# Fitting a two-helix minibinder to a cupin

Our target is a cupin protein from Actinomycetes, or possibly one domain of it.

Target sequence: MNVQKITTADGSWTAVGDRRIYVNDLIDAASWPDAKMTVGFARLDKGESMDISFPYDEVLIVTKGSYTVRTVGGETLTAGPGEAIYLPGGTSNASWAEEDTEMVYVANPPEVYAEHVAASAGA

Starting binder, a 64-residue miniprotein: SKEEYIREIIKIIEKLVRELIEVIKKLIEAKGNKKLEKEYKQEIKGLIKLIQYAILALIRALNQ

Structure prediction before any mutation:
């Protein structure tokens, strides 16, 4: 596997359910069997929200707008451009975007990510 | 059980393939509408990715 550059113009954008939240996986278990992580881009329209409970670890790096997470302990964390939020696998959190928001995400392990995403879409 | 999980994955693949067929029909019907054509093509690519993920999960389950 050679060094890869990825951009928001690559790949394809997929809506998350009926929400105005869109994801675009560029490095993933299907394209790169030996990849150690999934890497992609997310877009959230202003006002969108989602409860998140992932079986994988994920880092979300905000590049535009703002992204807010409320932890089970009640703490609220907001990331703006250049800031990141780490979501340990198995935690349950509320999340929302008060502005149009773009992020890079990195998730591990990539096979757990792929299984989870496929199962969620097939529901 | 392993058998129940495999059946669940197969059902997911069947559902995603049906959705893919429906979006392909919509793309054909949208001929001449550049905005709709672009949107449906993106949706098709996304569905193909999800199907690939489900097939990978199936292969992994069968190899266990």
């Amino acid at each position: 596997m050679n060094v890869q550059k990825i951009t928001t113009a690559d790949g394809s954008w997929t809506a998350v359910g009926d929400r105005r939240i869109y994801v675009n996986d560029l490095i993933d278990a299907a394209s790169w069997p030996d990849a150690k992580m999934t890497v992609g881009f997310a877009r959230l329209d202003k006002g969108e929200s989602m409860d998140i409970s992932f079986p994988y670890d994920e880092v979300l790096i905000v590049t535009k707008g703002s992204y807010t997470v409320r932890t089970v302990g009640g703490e609220t964390l907001t990331a703006g451009p250049g800031e990141a939020i780490y979501l340990p696998g198995g935690t349950s959190n509320a999340s929302w975007a008060e502005e149009d928001t773009e992020m890079v995400y990195v998730a591990n392990p990539p096979e757990v990510y792929a299984e989870h995403v496929a199962a969620s879409a097939g529901a | 059980s392993k058998e129940e999980y495999i059946r669940e994955i197969i059902k997911i693949i069947e559902k995603l393939v049906r959705e893919l067929i429906e979006v392909i029909k919509k793309l054909i019907e949208a001929k001449g509408n550049k905005k709709l054509e672009k949107e449906y093509k993106q949706e098709i690519k996304g569905l193909i990715k999800l199907i690939q993920y489900a097939i990978l999960a199936l292969i992994r389950a069968l190899n266990q």

The site has two sides. The target's C-terminal stretch, Glu111 to Ala123, is helical and rich in alanine. Beside it lie the loop from Ser12 to Ala15, the strand bearing Asp25, and the loop from Asp28 to Pro33.

Every structure and outcome here is computed, so even a believable effect on binding remains unmeasured. Each candidate edits the best binder so far, which we call the template.

## Candidate 1

We begin with Y5F/Q42K/G46E/A54K, which ranks far worse. No reliable pose emerges. Phenylalanine lacks the hydroxyl for binder Tyr5's hydrogen bond to target Glu115, and the larger side chains at 46 and 54 may crowd the interface.

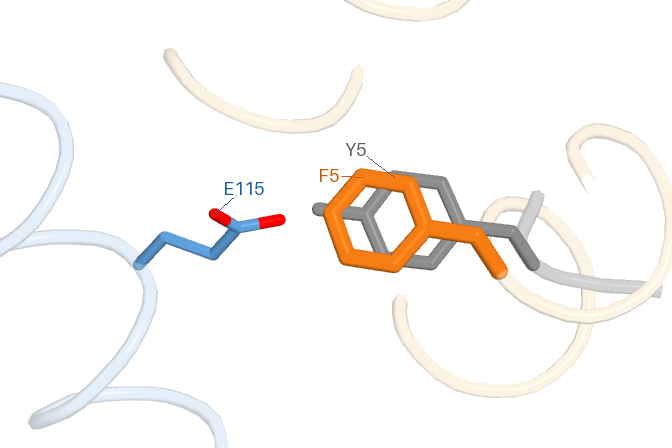
Y5F near target Glu115, overlaid on the template's pose, with the old side chain gray, the new orange and the target blue. These views use one predicted model apiece and draw its polar contacts as dashes; the text goes by what most predictions agree on, which may be fewer bonds.

## Candidate 2

For K15R/L16Y/K49R/R60Y, the predicted effect is strongly negative. Binder Tyr16 gains backbone hydrogen bonds, but position 15 loses its own to target Gly122 and Ala123. Position 49 shifts to target Asp25, abandoning a salt bridge with Asp28. The exchange may simply be a poor one.

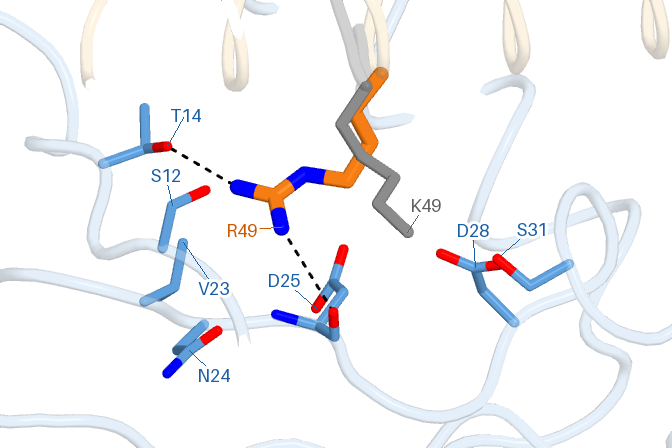
K49R with target Asp25, Asp28 and Ser31.

## Candidate 3

L56F/I59T ranks about level, so we keep the template. The new ring extends from target Ala29 to Ala30, Glu111 and Ala114, while position 59 stays clear of the target. Binder Tyr5 loses target Glu115, perhaps cancelling the gain.

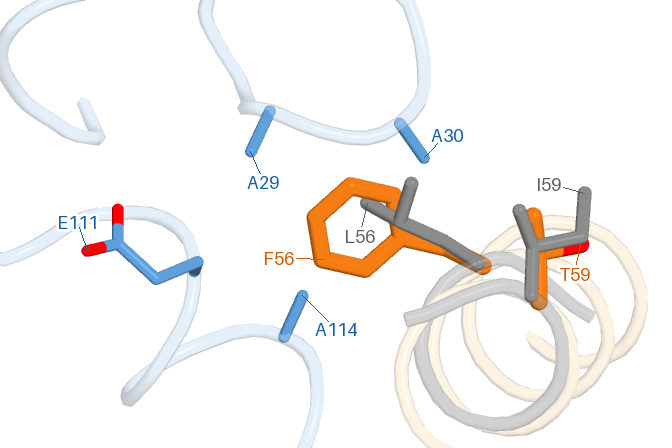
L56F/I59T with target Ala29, Ala30, Glu111 and Ala114.

## Candidate 4

Q52K/A57L is predicted to destabilize the complex severely. The original residues sit by target Ala30 and Glu115, respectively, but without a dependable new pose, contacts cannot explain the loss.

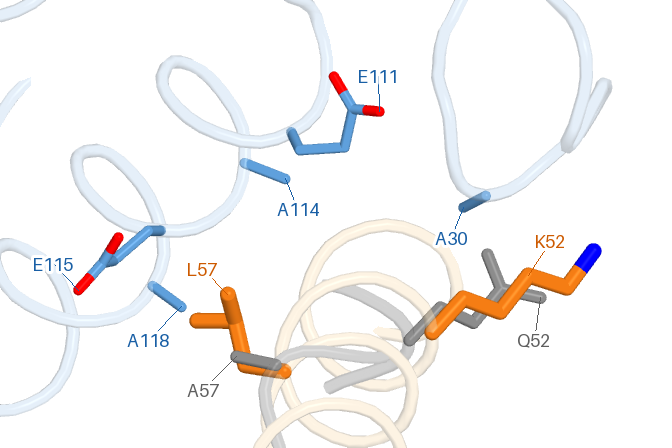
Q52K/A57L with target Ala30, Ala114 and Glu115.

## Candidate 5

L50P/Q52K/L56F/A57L is predicted to bind better and becomes the template. Binder Lys52 takes over the salt bridge to target Asp28 from binder Lys49 and hydrogen-bonds to target Ser31. Binder Pro50 adds target Val117 to its contacts, Phe56 adds Ala30, and Leu57 adds Ala114.

Notice that two of these edits just fared badly as a pair. Context matters: proline, usually awkward in a helix, may adjust the fit, although its contribution is not isolated.

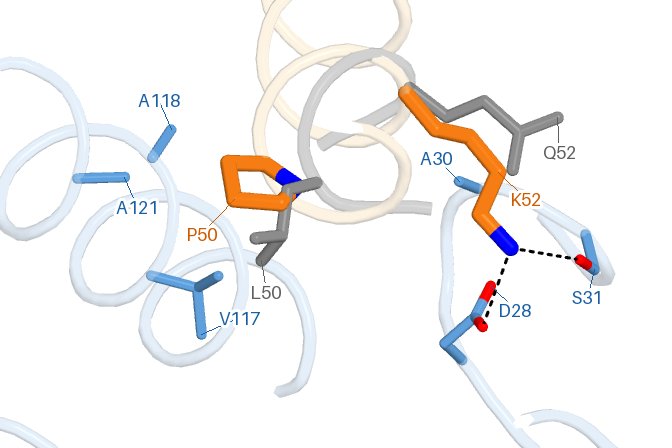
L50P/Q52K with target Asp28, Ser31, Val117 and Ala121.

## Candidate 6

With E29A/E39D, the predicted effect is neutral and the template stays. Neither position has a lasting target contact before or after.

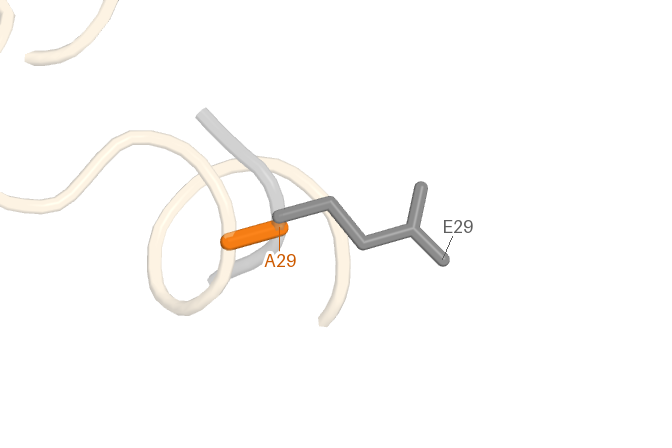
E29A, with no target residue close enough to draw.

## Candidate 7

K15D/L16G/A54S/F56H ranks much worse and has no convincing pose. Glycine removes the leucine resting on target Ala121 and Gly122, and histidine makes the ring over target Ala29 and Ala30 more polar. Aspartate may also suit the target's terminal carbonyls poorly.

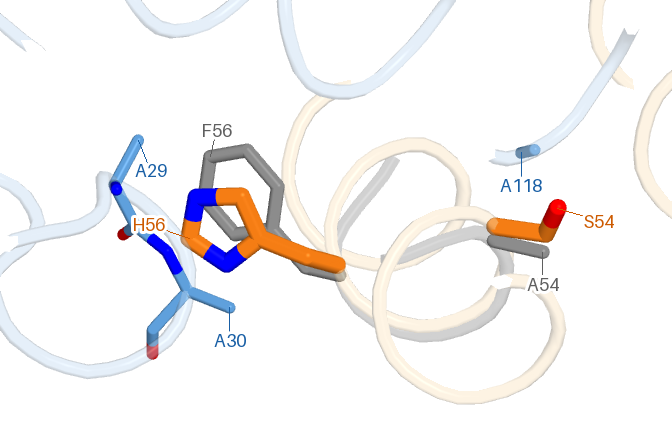
A54S/F56H overlaid on the template's pose, with target Ala29, Ala30 and Ala118.

## Candidate 8

E29A/E43K leaves the ranking essentially unchanged and is set aside. Both positions remain off the interface, which probably explains why even a charge reversal matters little.

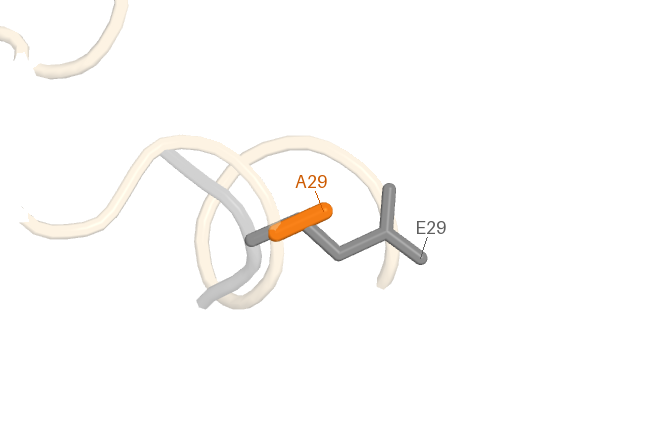
E29A, with no target residue within drawing range.

## Candidate 9

The predicted effect of K11R/V17T is positive, and both edits carry forward. Binder Arg11 now grazes target Gly122, while Thr17 stays out of contact. Binder Gln42 regains a hydrogen bond to target Trp13's backbone, but other contacts fade, so the cause is unclear.

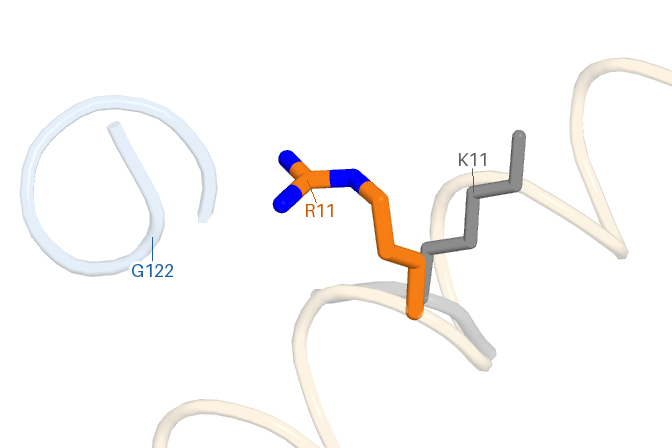
K11R beside target Gly122.

## Candidate 10

I12E/K15Y is predicted to bind far worse, with no trustworthy pose. A charge replaces the isoleucine lying against target Ala118 and Gly122, and the lysine that hydrogen-bonds to target Ala123's backbone disappears. Either could be costly.

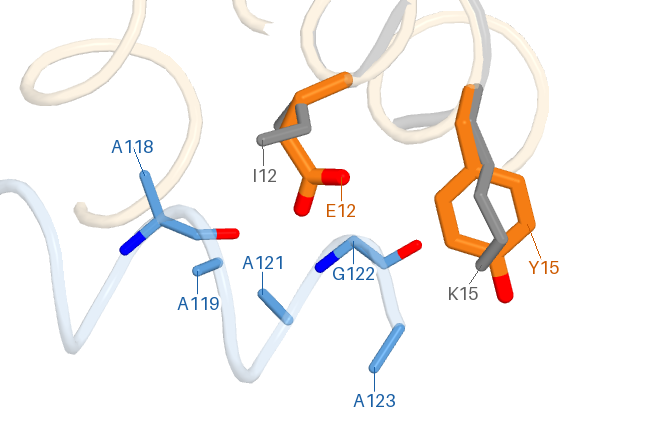
I12E/K15Y overlaid on the template's pose, with target Ala118, Gly122 and Ala123.

## Candidate 11

K45A/P50K ranks worse. Position 45 only skims the target either way. Binder Lys50 trades target Ala121 for Val117, Ala118 and Ala123, while binder Ile12 slips from target Ala118 and Gly122 to Ala119. The long lysine may be displacing the neighboring helix.

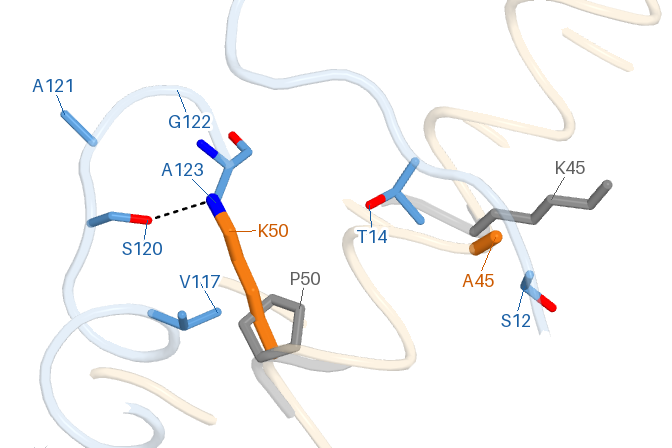
K45A/P50K with target Thr14, Val117, Ala121 and Ala123.

## Candidate 12

G46N/R60Y makes little predicted difference, and the template stands. Where glycine hardly reached the target, asparagine meets Thr14 and hydrogen-bonds to Ala15's backbone. However, position 60 loses target Glu111, possibly offsetting that gain.

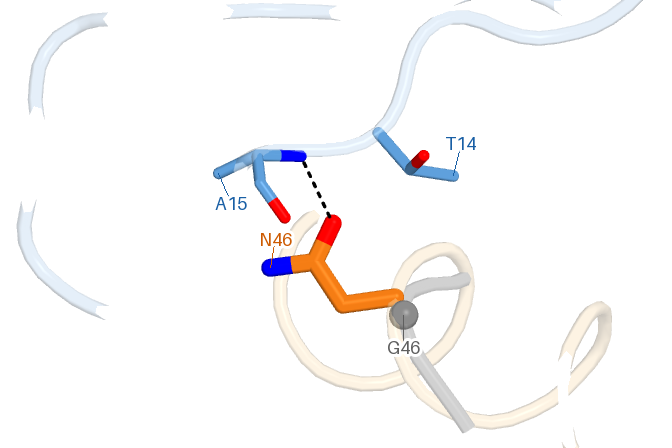
G46N with target Thr14 and Ala15.

## Candidate 13

Y53W/L57R is predicted to destabilize the complex greatly, and no credible pose remains. In the template, binder Tyr53 hydrogen-bonds to target Asp25 and Asp28 while nestling against Ala30, Tyr113, Ala114 and Val117. Tryptophan is bulkier and lacks that hydroxyl, and arginine puts charge beside target Ala114. Both are plausible causes.

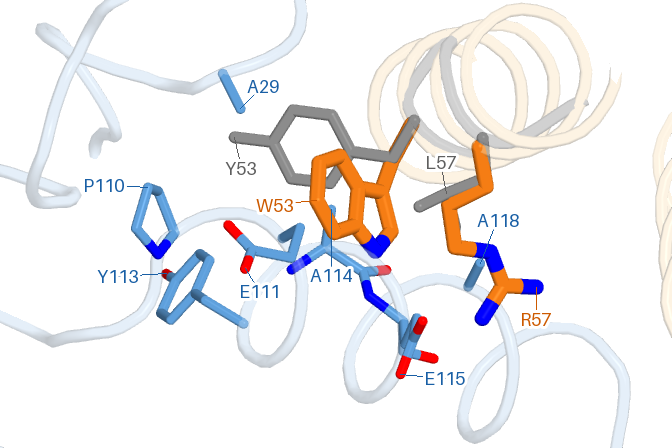
Y53W/L57R overlaid on the template's pose, with target Tyr113, Ala114 and Glu115.

## Candidate 14

I12V/F56W ranks much the same and is not kept. Tryptophan adds target Glu111 and Ala114, but the shorter valine loses target Gly122, and binder Tyr53 loses its bond to target Asp28. Gains and losses seem to balance.

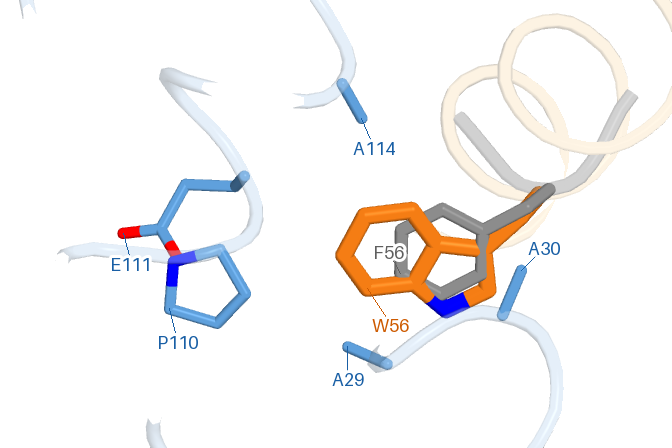
F56W with target Ala29, Ala30, Glu111 and Ala114.

## Candidate 15

For K45A/Y53R/F56S/R60T, the predicted effect is sharply negative. The pose is uncertain, but we know what is removed: both aromatic rings bordering target Ala30, and the arginine against target Glu111. Losing that packing probably contributes.

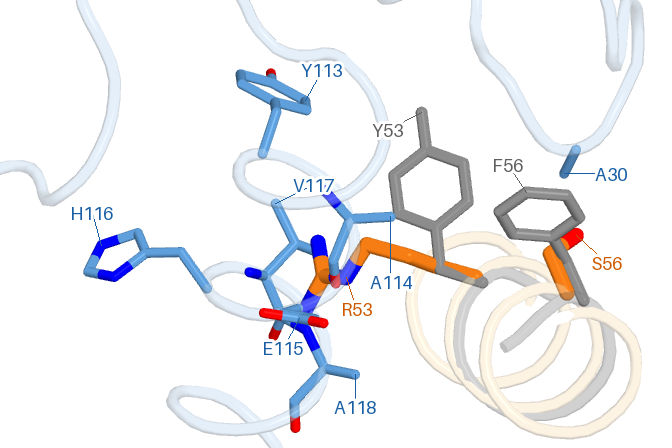
Y53R/F56S overlaid on the template's pose, with target Ala30, Tyr113, Ala114 and Val117.

## Candidate 16

G46N/K52R is predicted to stabilize the complex and becomes the template. Binder Asn46 again engages target Thr14 and Ala15's backbone, this time with binder Arg60 retained. Arginine at 52, with more hydrogen-bond donors than lysine, keeps the salt bridge to target Asp28 and also bonds to Ser31. Binder Phe56 reaches target Pro33. The credit belongs to the pair.

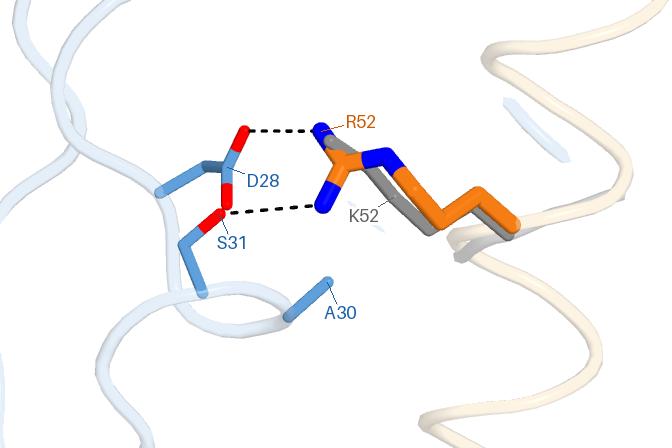
K52R with target Asp28, Ala30 and Ser31.

## What this target wants

The best design is candidate 16, carrying K11R/V17T/G46N/L50P/Q52R/L56F/A57L relative to the start. It ranks far better than the original, with a confidently modelled interface.

Final binder: SKEEYIREIIRIIEKLTRELIEVIKKLIEAKGNKKLEKEYKQEIKNLIKPIRYAIFLLIRALNQ

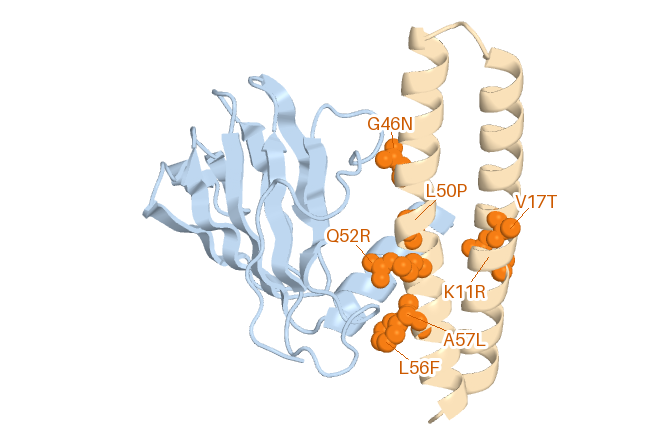
The final complex, with the target pale blue, the binder pale orange and side chains changed from the start as orange spheres.

The predictions favor a central tyrosine at binder position 53, whose hydroxyl serves target Asp25 and Asp28 while its ring meets the target helix. They favor nonpolar cover for the target's alanines: binder Ile12, Leu16, Pro50 and Leu57 along that helix, and an aromatic ring at 56 over target Ala29 and Ala30.

Around this core, the favored partners are polar. Binder Lys49 and Arg52 pair with target Asp25 and Asp28, while binder Tyr5 and Arg60 meet target Glu115 and Glu111. Exposed target backbone takes hydrogen bonds from binder Arg11 and Lys15 at the C-terminus, and from binder Gln42 and Asn46 at Trp13 and Ala15.

Because the edits come in groups, the cautions are inferences. The predictions argue against replacing binder Tyr53 or Lys15, putting charge at 12, 50 or 57, or stripping nonpolar surface from 16 and 56.